# Mutating a nanobody against an IclR family regulator

The target was an IclR family transcriptional regulator from Hyphomicrobiales, possibly a single domain of it. The binder was a nanobody modeled against a patch of loops and short strand segments.

Target sequence: MSSIKRAIQVLDLLARKGGLGVRAVAQQLALPVGSVHRLLIDLADEGVVERNAEGGWQLSYRLLAITDLQLDGVAFPRLARPFCESIAEKTRETVNVNVLSGEGCVCIDKVRGNEGMQLDWRIGSRGPLYCGGSAKAILAFLGEADQQRVLEQPMTTFTRYTITDPTELRAELARIRKRGYSIDNQEVVVGVFCVGVPIVDRLGRPVGAMSISGPAPKAPGAAIQPQVDLLNEAASTVSKRLGYGGQWPPQQAGERALATSTT

Starting nanobody: QVQLVESGGGVVQPGRSLRLSCAASGFTVSKAYMGWYRQAPGKQRELVASINSDSSYTYYADSVKGRFTISRDNSKNTMYLQMNSLKPEDTAVYYCAKLEFSIGEDFTLVWGQGTQVTVSS

Computed backbone of the complex, before any changes:
Amino acid sequence: MSSIKRAIQVLDLLARKGGLGVRAVAQQLALPVGSVHRLLIDLADEGVVERNAEGGWQLSYRLLAITDLQLDGVAFPRLARPFCESIAEKTRETVNVNVLSGEGCVCIDKVRGNEGMQLDWRIGSRGPLYCGGSAKAILAFLGEADQQRVLEQPMTTFTRYTITDPTELRAELARIRKRGYSIDNQEVVVGVFCVGVPIVDRLGRPVGAMSISGPAPKAPGAAIQPQVDLLNEAASTVSKRLGYGGQWPPQQAGERALATSTT
Amino acid sequence: QVQLVESGGGVVQPGRSLRLSCAASGFTVSKAYMGWYRQAPGKQRELVASINSDSSYTYYADSVKGRFTISRDNSKNTMYLQMNSLKPEDTAVYYCAKLEFSIGEDFTLVWGQGTQVTVSS
Repeated sequence: MSSIKRAIQVLDLLARKGGLGVRAVAQQLALPVGSVHRLLIDLADEGVVERNAEGGWQLSYRLLAITDLQLDGVAFPRLARPFCESIAEKTRETVNVNVLSGEGCVCIDKVRGNEGMQLDWRIGSRGPLYCGGSAKAILAFLGEADQQRVLEQPMTTFTRYTITDPTELRAELARIRKRGYSIDNQEVVVGVFCVGVPIVDRLGRPVGAMSISGPAPKAPGAAIQPQVDLLNEAASTVSKRLGYGGQWPPQQAGERALATSTT
Repeated sequence: QVQLVESGGGVVQPGRSLRLSCAASGFTVSKAYMGWYRQAPGKQRELVASINSDSSYTYYADSVKGRFTISRDNSKNTMYLQMNSLKPEDTAVYYCAKLEFSIGEDFTLVWGQGTQVTVSS
């Protein structure tokens, strides 16, 4: 277990529960108290954690500064935000902006509509590419080699609706490419429905997705075309601002490999 | 830290009932997607029943529909599976699970240790 992995575990815990003493952190992470104390001091020396007025440990504001600089370097979420606000107002549902990061899908922005469900999918949440509206919208337009790498990973059955058979999933991705949008019909959470569309860069490579999430329709074949139309208008406009000049929906990307996290 | 502890399993005769309990800590059951899974010897773990965060939607596998009922008691932070009219085919280790959304890692299912249910003459 590297000291870096342990430091990240400490940061994750303090993000969920600030104001903890060294013994509480050590107990919750099942780490030696001396090791946790050293990690906290080292992190404090770098300005990443601090003590509150009661002497408990919490995250400092340095991580907010780092994330703000990161967001300045990622153009499409800022371009997407006004469309997310408009769509959330019109549909009254929750609109998500997700980015491709490594082989995962990460929530970078979220606008909850007036009737939007409360879901635990929030800024910073991460999920696999093989399930979920935004995730499948990204995966469907990645190149064949990138799709194959995702399909070779173990896939978890979260609900009876999760597609984990690689042949069936490839057929689903082909359907998504043809119609131009993804559907997550309760594949992650029973009762939750999501529609997603890709965001592509100037070369037509998916860099993220926009999606609308809400309660699963009670009737099969419920009309989703108005949501699809709003998402496609937003996504095509954002993609054009990123330099994409192709047709909408885009074509599957060429044979460019995903950024792998193998080290 | 999220923890799930199942209890209430045992050996029963066909046609009898059992109630499984899943005591949760580290999160509030009323805000979570949770389910009961089972795994018979030599078989894959299968979803038996699930309940969404506000209890407005429940799911049951066809093999247990009408016989099993999922519920929760928010005051005890506990989820239940009432199993009526038990059959030998229901013999399995029963697990409760919670969908865990994570920052920095893909979302996953968090499992309990399981409780054995055996239905035999």

Numbering runs sequentially along each chain, without an antibody scheme. The site mainly comprised target M117 to P128, T156 to R160 and V188 to V192, with E103, G104 and C131. All structures were computed, and every verdict on binding is a prediction from a modeled interface, with nothing measured.

## Mutant 1

Changing E to D at position 100, I to T at 103 and D to G at 106, all in CDR3, made predicted binding much weaker. In the starting design, D106 formed a salt bridge with target R126 and lay against G127 and P128, I103 touched target G124, and E100 had no steady partner. The mutant had no reliable placement, so blaming the missing salt bridge is only an inference. The starting design remained the incumbent, the best so far.

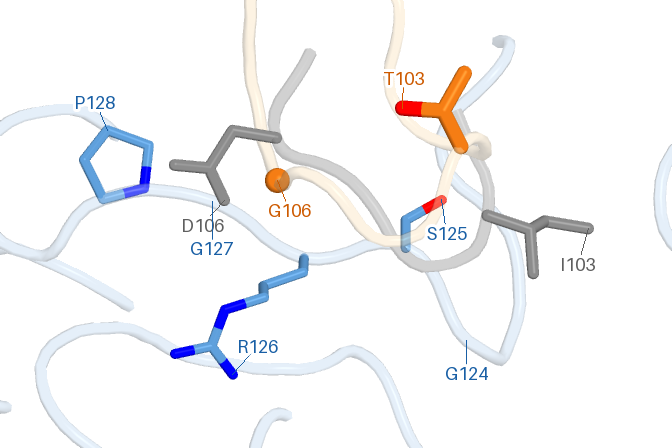
D to G at 106 and I to T at 103 near target G124, R126 and P128, with old side chains gray, new ones orange and target residues blue. The close-ups each come from a single predicted structure, whose polar contacts are dashed; a bond that most other predictions lack is treated as absent in the text.

## Mutant 2

With Y to N at position 57 in CDR2 and I to K at 103, predicted binding was weaker. The smaller asparagine only grazed target V190 and G191, where the tyrosine had rested, and the lysine gave up the contact with target G124. Binder S102 also lost its backbone hydrogen bond to target R126. Any of these losses could have contributed, and neither mutation was kept.

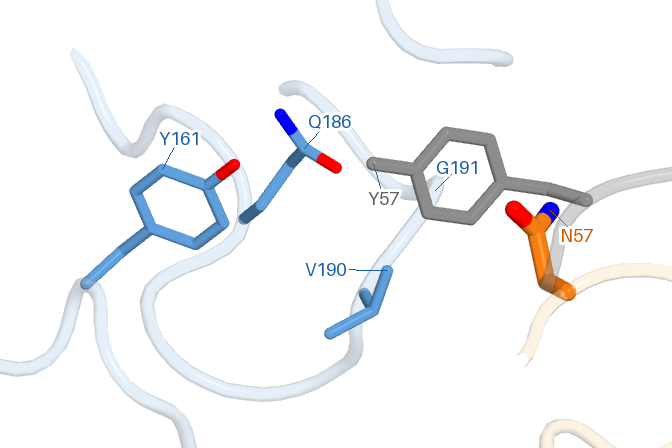
Y to N at 57 beside target V190 and G191.

## Mutant 3

G to T at binder position 104 and D to Y at 106 weakened predicted binding, leaving the incumbent in place. The threonine, like the glycine, hardly met the target. The tyrosine lay against target G104, R126, G127 and P128 and hydrogen-bonded to the backbone of target G104, but it could not form the salt bridge. The added contacts may not have repaid that loss.

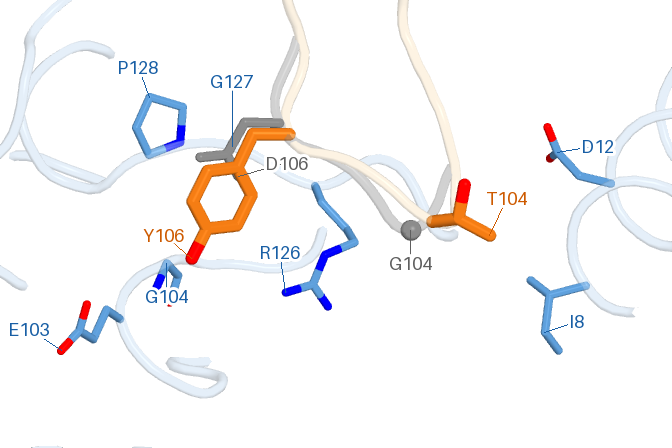
D to Y at 106 and G to T at binder position 104, with target I8, G104, R126 and P128.

## Mutant 4

D to Y at position 54 in CDR2, I to Q at 103 and E to K at 105 gave stronger predicted binding and a new incumbent. D54 had lacked a steady partner, whereas the larger tyrosine reached target Q118. Position 103 still touched target G124, and 105 still skimmed target R126. Elsewhere, binder N52 gained a hydrogen bond to the backbone of target V190, and binder F101 met target L119. The wider interface plausibly helped, though no mutation was isolated.

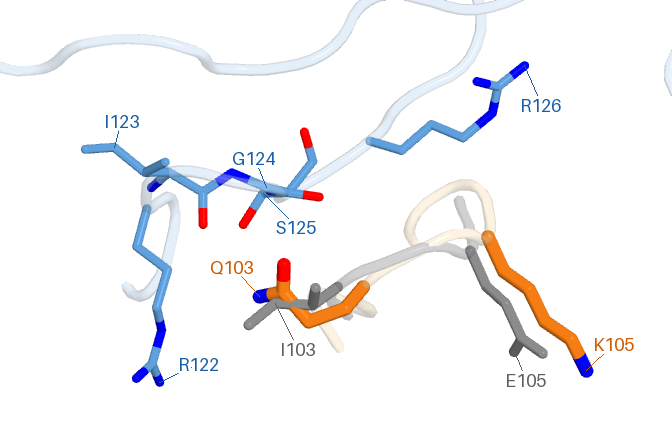
I to Q at 103 and E to K at 105 along target R122 to R126.

## Mutant 5

This mutant carried Y to D at position 54, E to D at 100 and F to P at 107, and its predicted binding was far weaker. No dependable pose emerged, and it was dropped. In the incumbent, Y54 touched target Q118, while F107 in CDR3 nestled among target W121, G127, P128, C131, F158 and V188 and shared a backbone hydrogen bond with R126. Proline lacks both the aromatic ring and a backbone NH, making it a likely contributor.

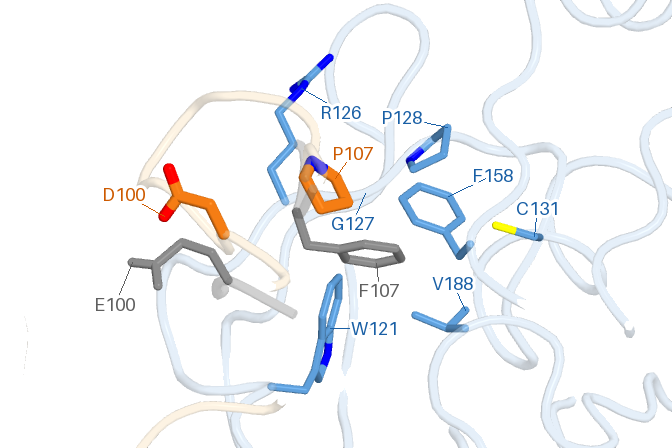
F to P at 107 and E to D at 100, with target W121, R126, F158 and V188.

## Mutant 6

After Y to H at position 54 and G to T at binder position 104, predicted binding was stronger, and both mutations entered the incumbent. Histidine, whose ring carries polar nitrogens, kept the contact with target Q118 and added a hydrogen bond to its backbone. T104 only brushed target R126. Binder Q103 gained a hydrogen bond to the backbone of target I123, while binder F101 let go of target L119. The new bonds may explain the gain.

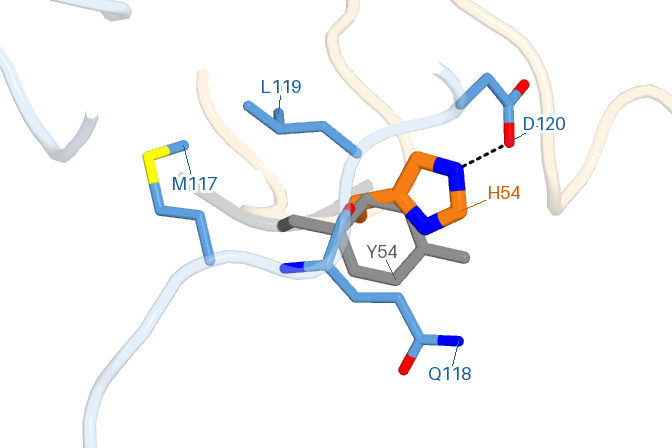
Y to H at 54 beside target M117 to D120.

## Mutant 7

Together, S to G at position 55, S to A at 102, Q to P at 103 and F to Y at 107 sharply weakened predicted binding. The mutant could not be placed reliably and was discarded. Binder S55 had only grazed target M117, but S102 and Q103 had bonded to the backbones of target R126 and I123, respectively. Proline may have distorted that stretch, and the added hydroxyl at 107 may have suited its largely nonpolar pocket poorly.

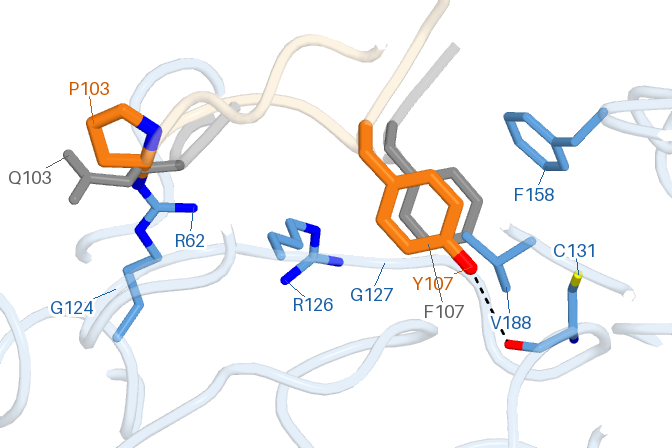
F to Y at 107 and Q to P at 103, with target G124, R126, C131 and F158.

## Mutant 8

H to D at position 54, Q to T at 103, D to F at 106 and F to L at 107 left predicted binding weaker, so the incumbent stood. The aspartate lost target Q118, and the threonine kept target G124 but not the bond to I123. F106 traded the salt bridge for broader packing. L107 retained the backbone bond to target R126 but lay against only P128 and F158, suggesting that leucine underfilled the pocket.

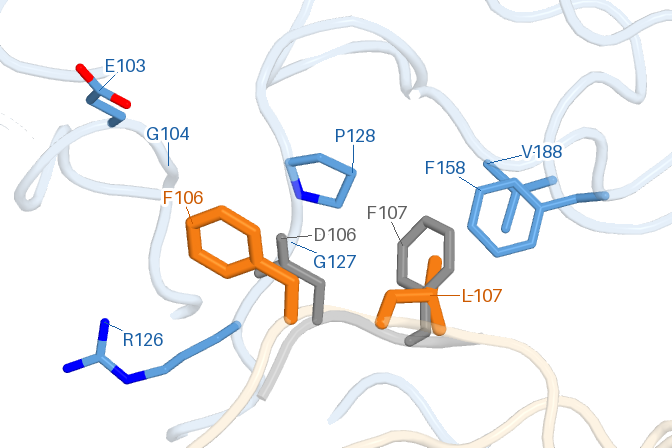
F to L at 107 and D to F at 106 near target R126, P128 and F158.

## Mutant 9

For Y to P at position 57 and S to L at 102, predicted binding was much weaker, and neither was retained. Y57 had rested on target V190 and G191, and S102 had bonded to target R126 through its backbone. Proline could have reshaped CDR2, or leucine crowded CDR3, but without a credible pose the cause stayed unresolved.

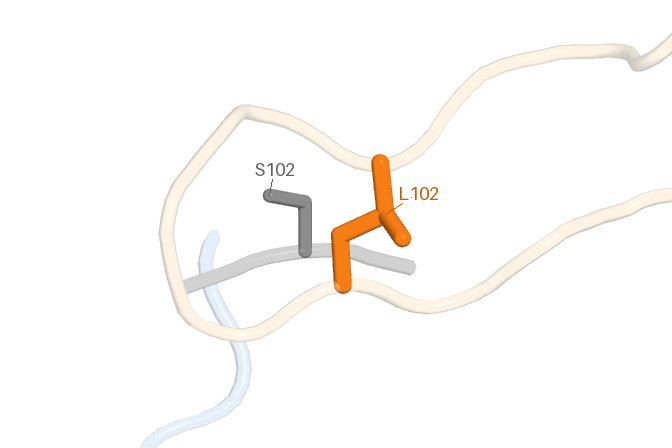
S to L at 102, with no target residue near enough to be drawn.

## Mutant 10

Q to Y at position 103, D to E at 106 and F to Y at 107 produced weaker predicted binding, and the incumbent stayed. Y103 touched target G124 and S125 but lost the bond to I123. E106 kept its charge yet made no salt bridge with target R126, hinting that side-chain length mattered. Y107 held the backbone bond but lost target W121 and C131, perhaps because its hydroxyl shifted the ring.

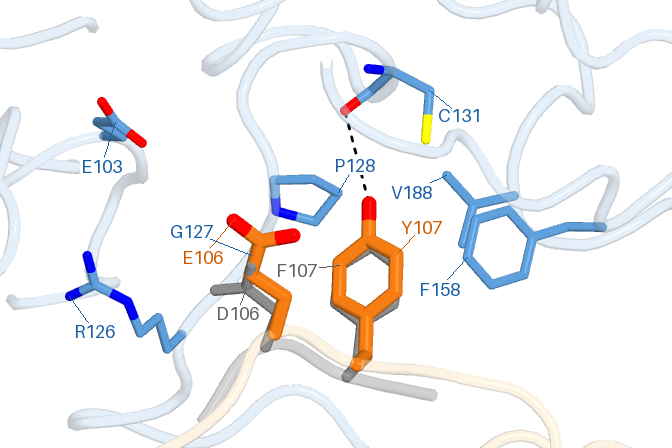
F to Y at 107 and D to E at 106, with target R126, C131, F158 and V188.

## Mutant 11

Combining Y to V at position 33, L to F at 99, F to Q at 107 and L to S at 109 made predicted binding far weaker. The mutant had no trustworthy pose and was set aside. Y33 in CDR1 had touched target V189, while binder L99, F107 and L109 had all pressed against target F158. Polar side chains at 107 and 109 probably undermined this hydrophobic cluster.

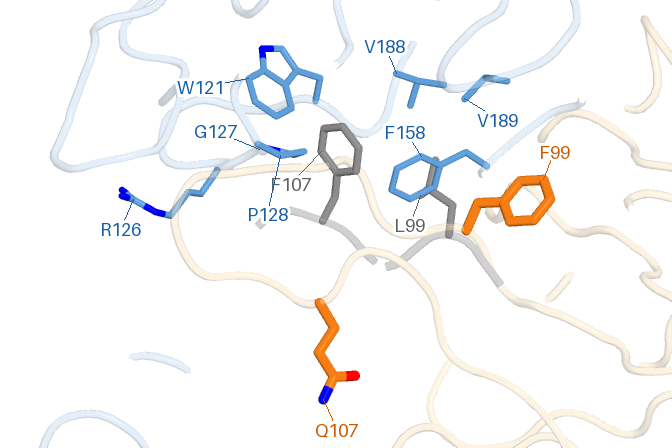
F to Q at 107 and L to F at 99, superposed on the incumbent's pose, with target W121, F158 and V188.

## Mutant 12

With Q to L at position 103, K to D at 105 and L to Y at 109, predicted binding became much weaker, and the incumbent was unchanged. Leucine could not reproduce the side-chain bond from Q103 to target I123, and tyrosine may have been too bulky where L109 met target F158. K105 had scarcely reached target R126. No convincing pose was available to test these explanations.

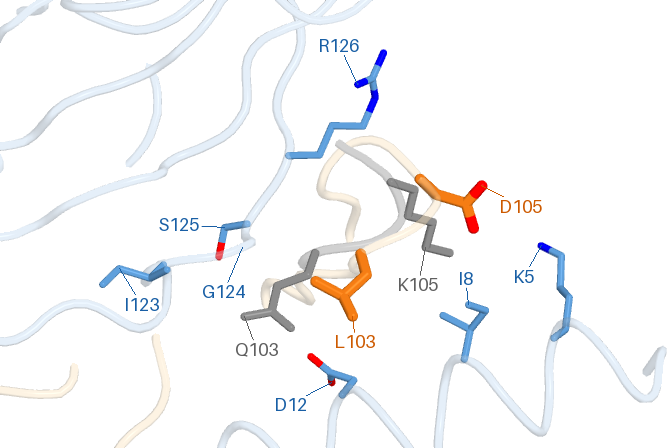
Q to L at 103 and K to D at 105, with target K5, I8, D12 and I123 to R126.

## Mutant 13

H to G at position 54 and D to G at 106 greatly weakened predicted binding and were not carried forward. They removed the side chains that had bonded to target Q118 and R126, and no reliable pose remained. Glycine's flexibility may also have loosened both loops.

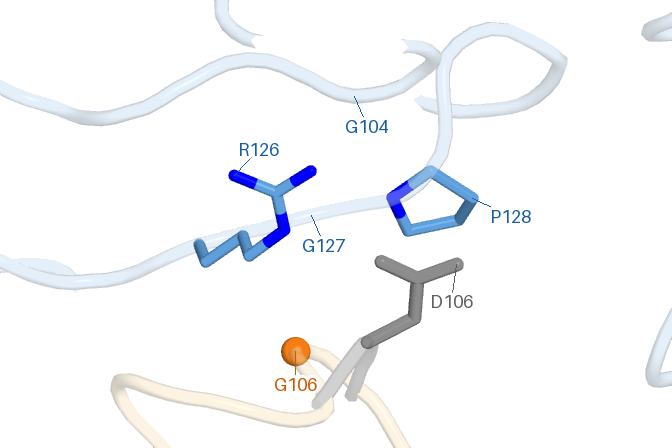
D to G at 106 beside target G104, R126, G127 and P128.

## Mutant 14

N to L at position 52, H to Y at 54, E to S at 100 and D to F at 106 strengthened predicted binding, and this mutant became the incumbent. In CDR2, L52 met the nonpolar target M117, whereas N52 had touched target V189. Y54 stayed against target Q118 without histidine's hydrogen bond, and position 100 still had no steady partner. F106 gave up the salt bridge and spread across target G104, R126, G127 and P128. Binder Y33 gained a hydrogen bond to the backbone of target V190.

These gains apparently outweighed the lost polar contacts. F106 had made the same contacts in mutant 8, so it cannot be credited alone.

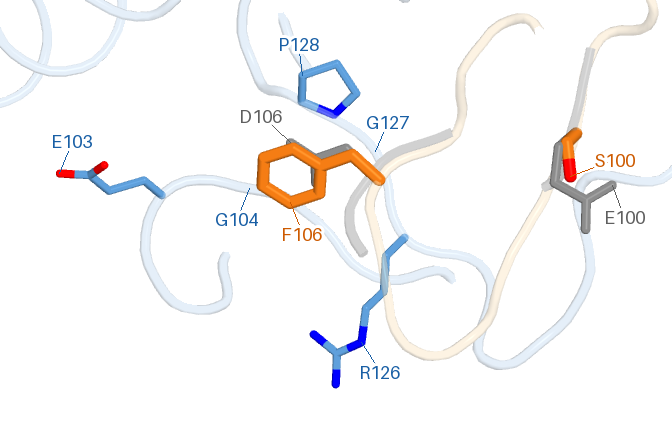
D to F at 106 and E to S at 100, with target G104, R126, G127 and P128.

## The final design

Mutant 14 was the best overall, carrying the surviving mutations from mutants 4 and 6. Its predicted binding was much stronger than the starting design's, with moderate confidence in the modeled interface.

Final nanobody: QVQLVESGGGVVQPGRSLRLSCAASGFTVSKAYMGWYRQAPGKQRELVASILSYSSYTYYADSVKGRFTISRDNSKNTMYLQMNSLKPEDTAVYYCAKLSFSQTKFFTLVWGQGTQVTVSS

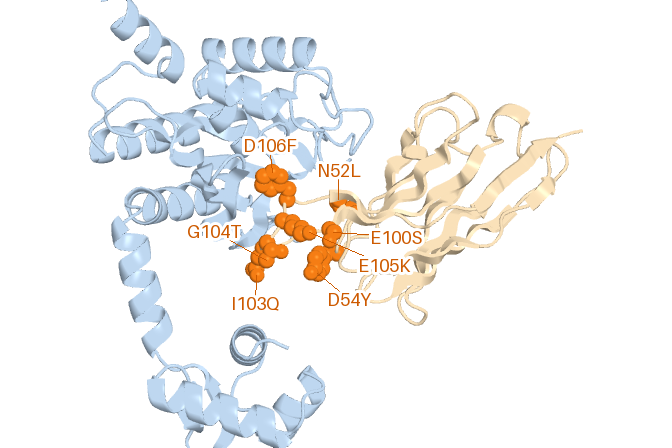
The final complex, with the target pale blue, the binder pale orange and side chains that differ from the start as orange spheres.

## What this target wants

The predictions favor a hydrophobic center, with binder F107 among target W121, P128, C131, F158 and V188, and leucines at binder 99 and 109 against target F158. Beside it, the backbones of binder 102 and 107 pair with target R126, and glutamine at 103 bonds to target I123. At binder 106, the favored designs had either a salt-bridging aspartate or a broadly packed phenylalanine.

Around this center, they favor a ring at binder 54, tyrosine or histidine, against target Q118, and tyrosines at 33, 57 and 59 along target V189 to G191. The best design also set binder L52 against target M117 and kept framework Y37 bonded to the backbone of target F158.

The predictions disfavor replacing F107, placing proline at binder 57 or 103, putting glycine at 54 or 106, and swapping L109 for serine or tyrosine. Every mutant combined several mutations, so each of these preferences remains an inference.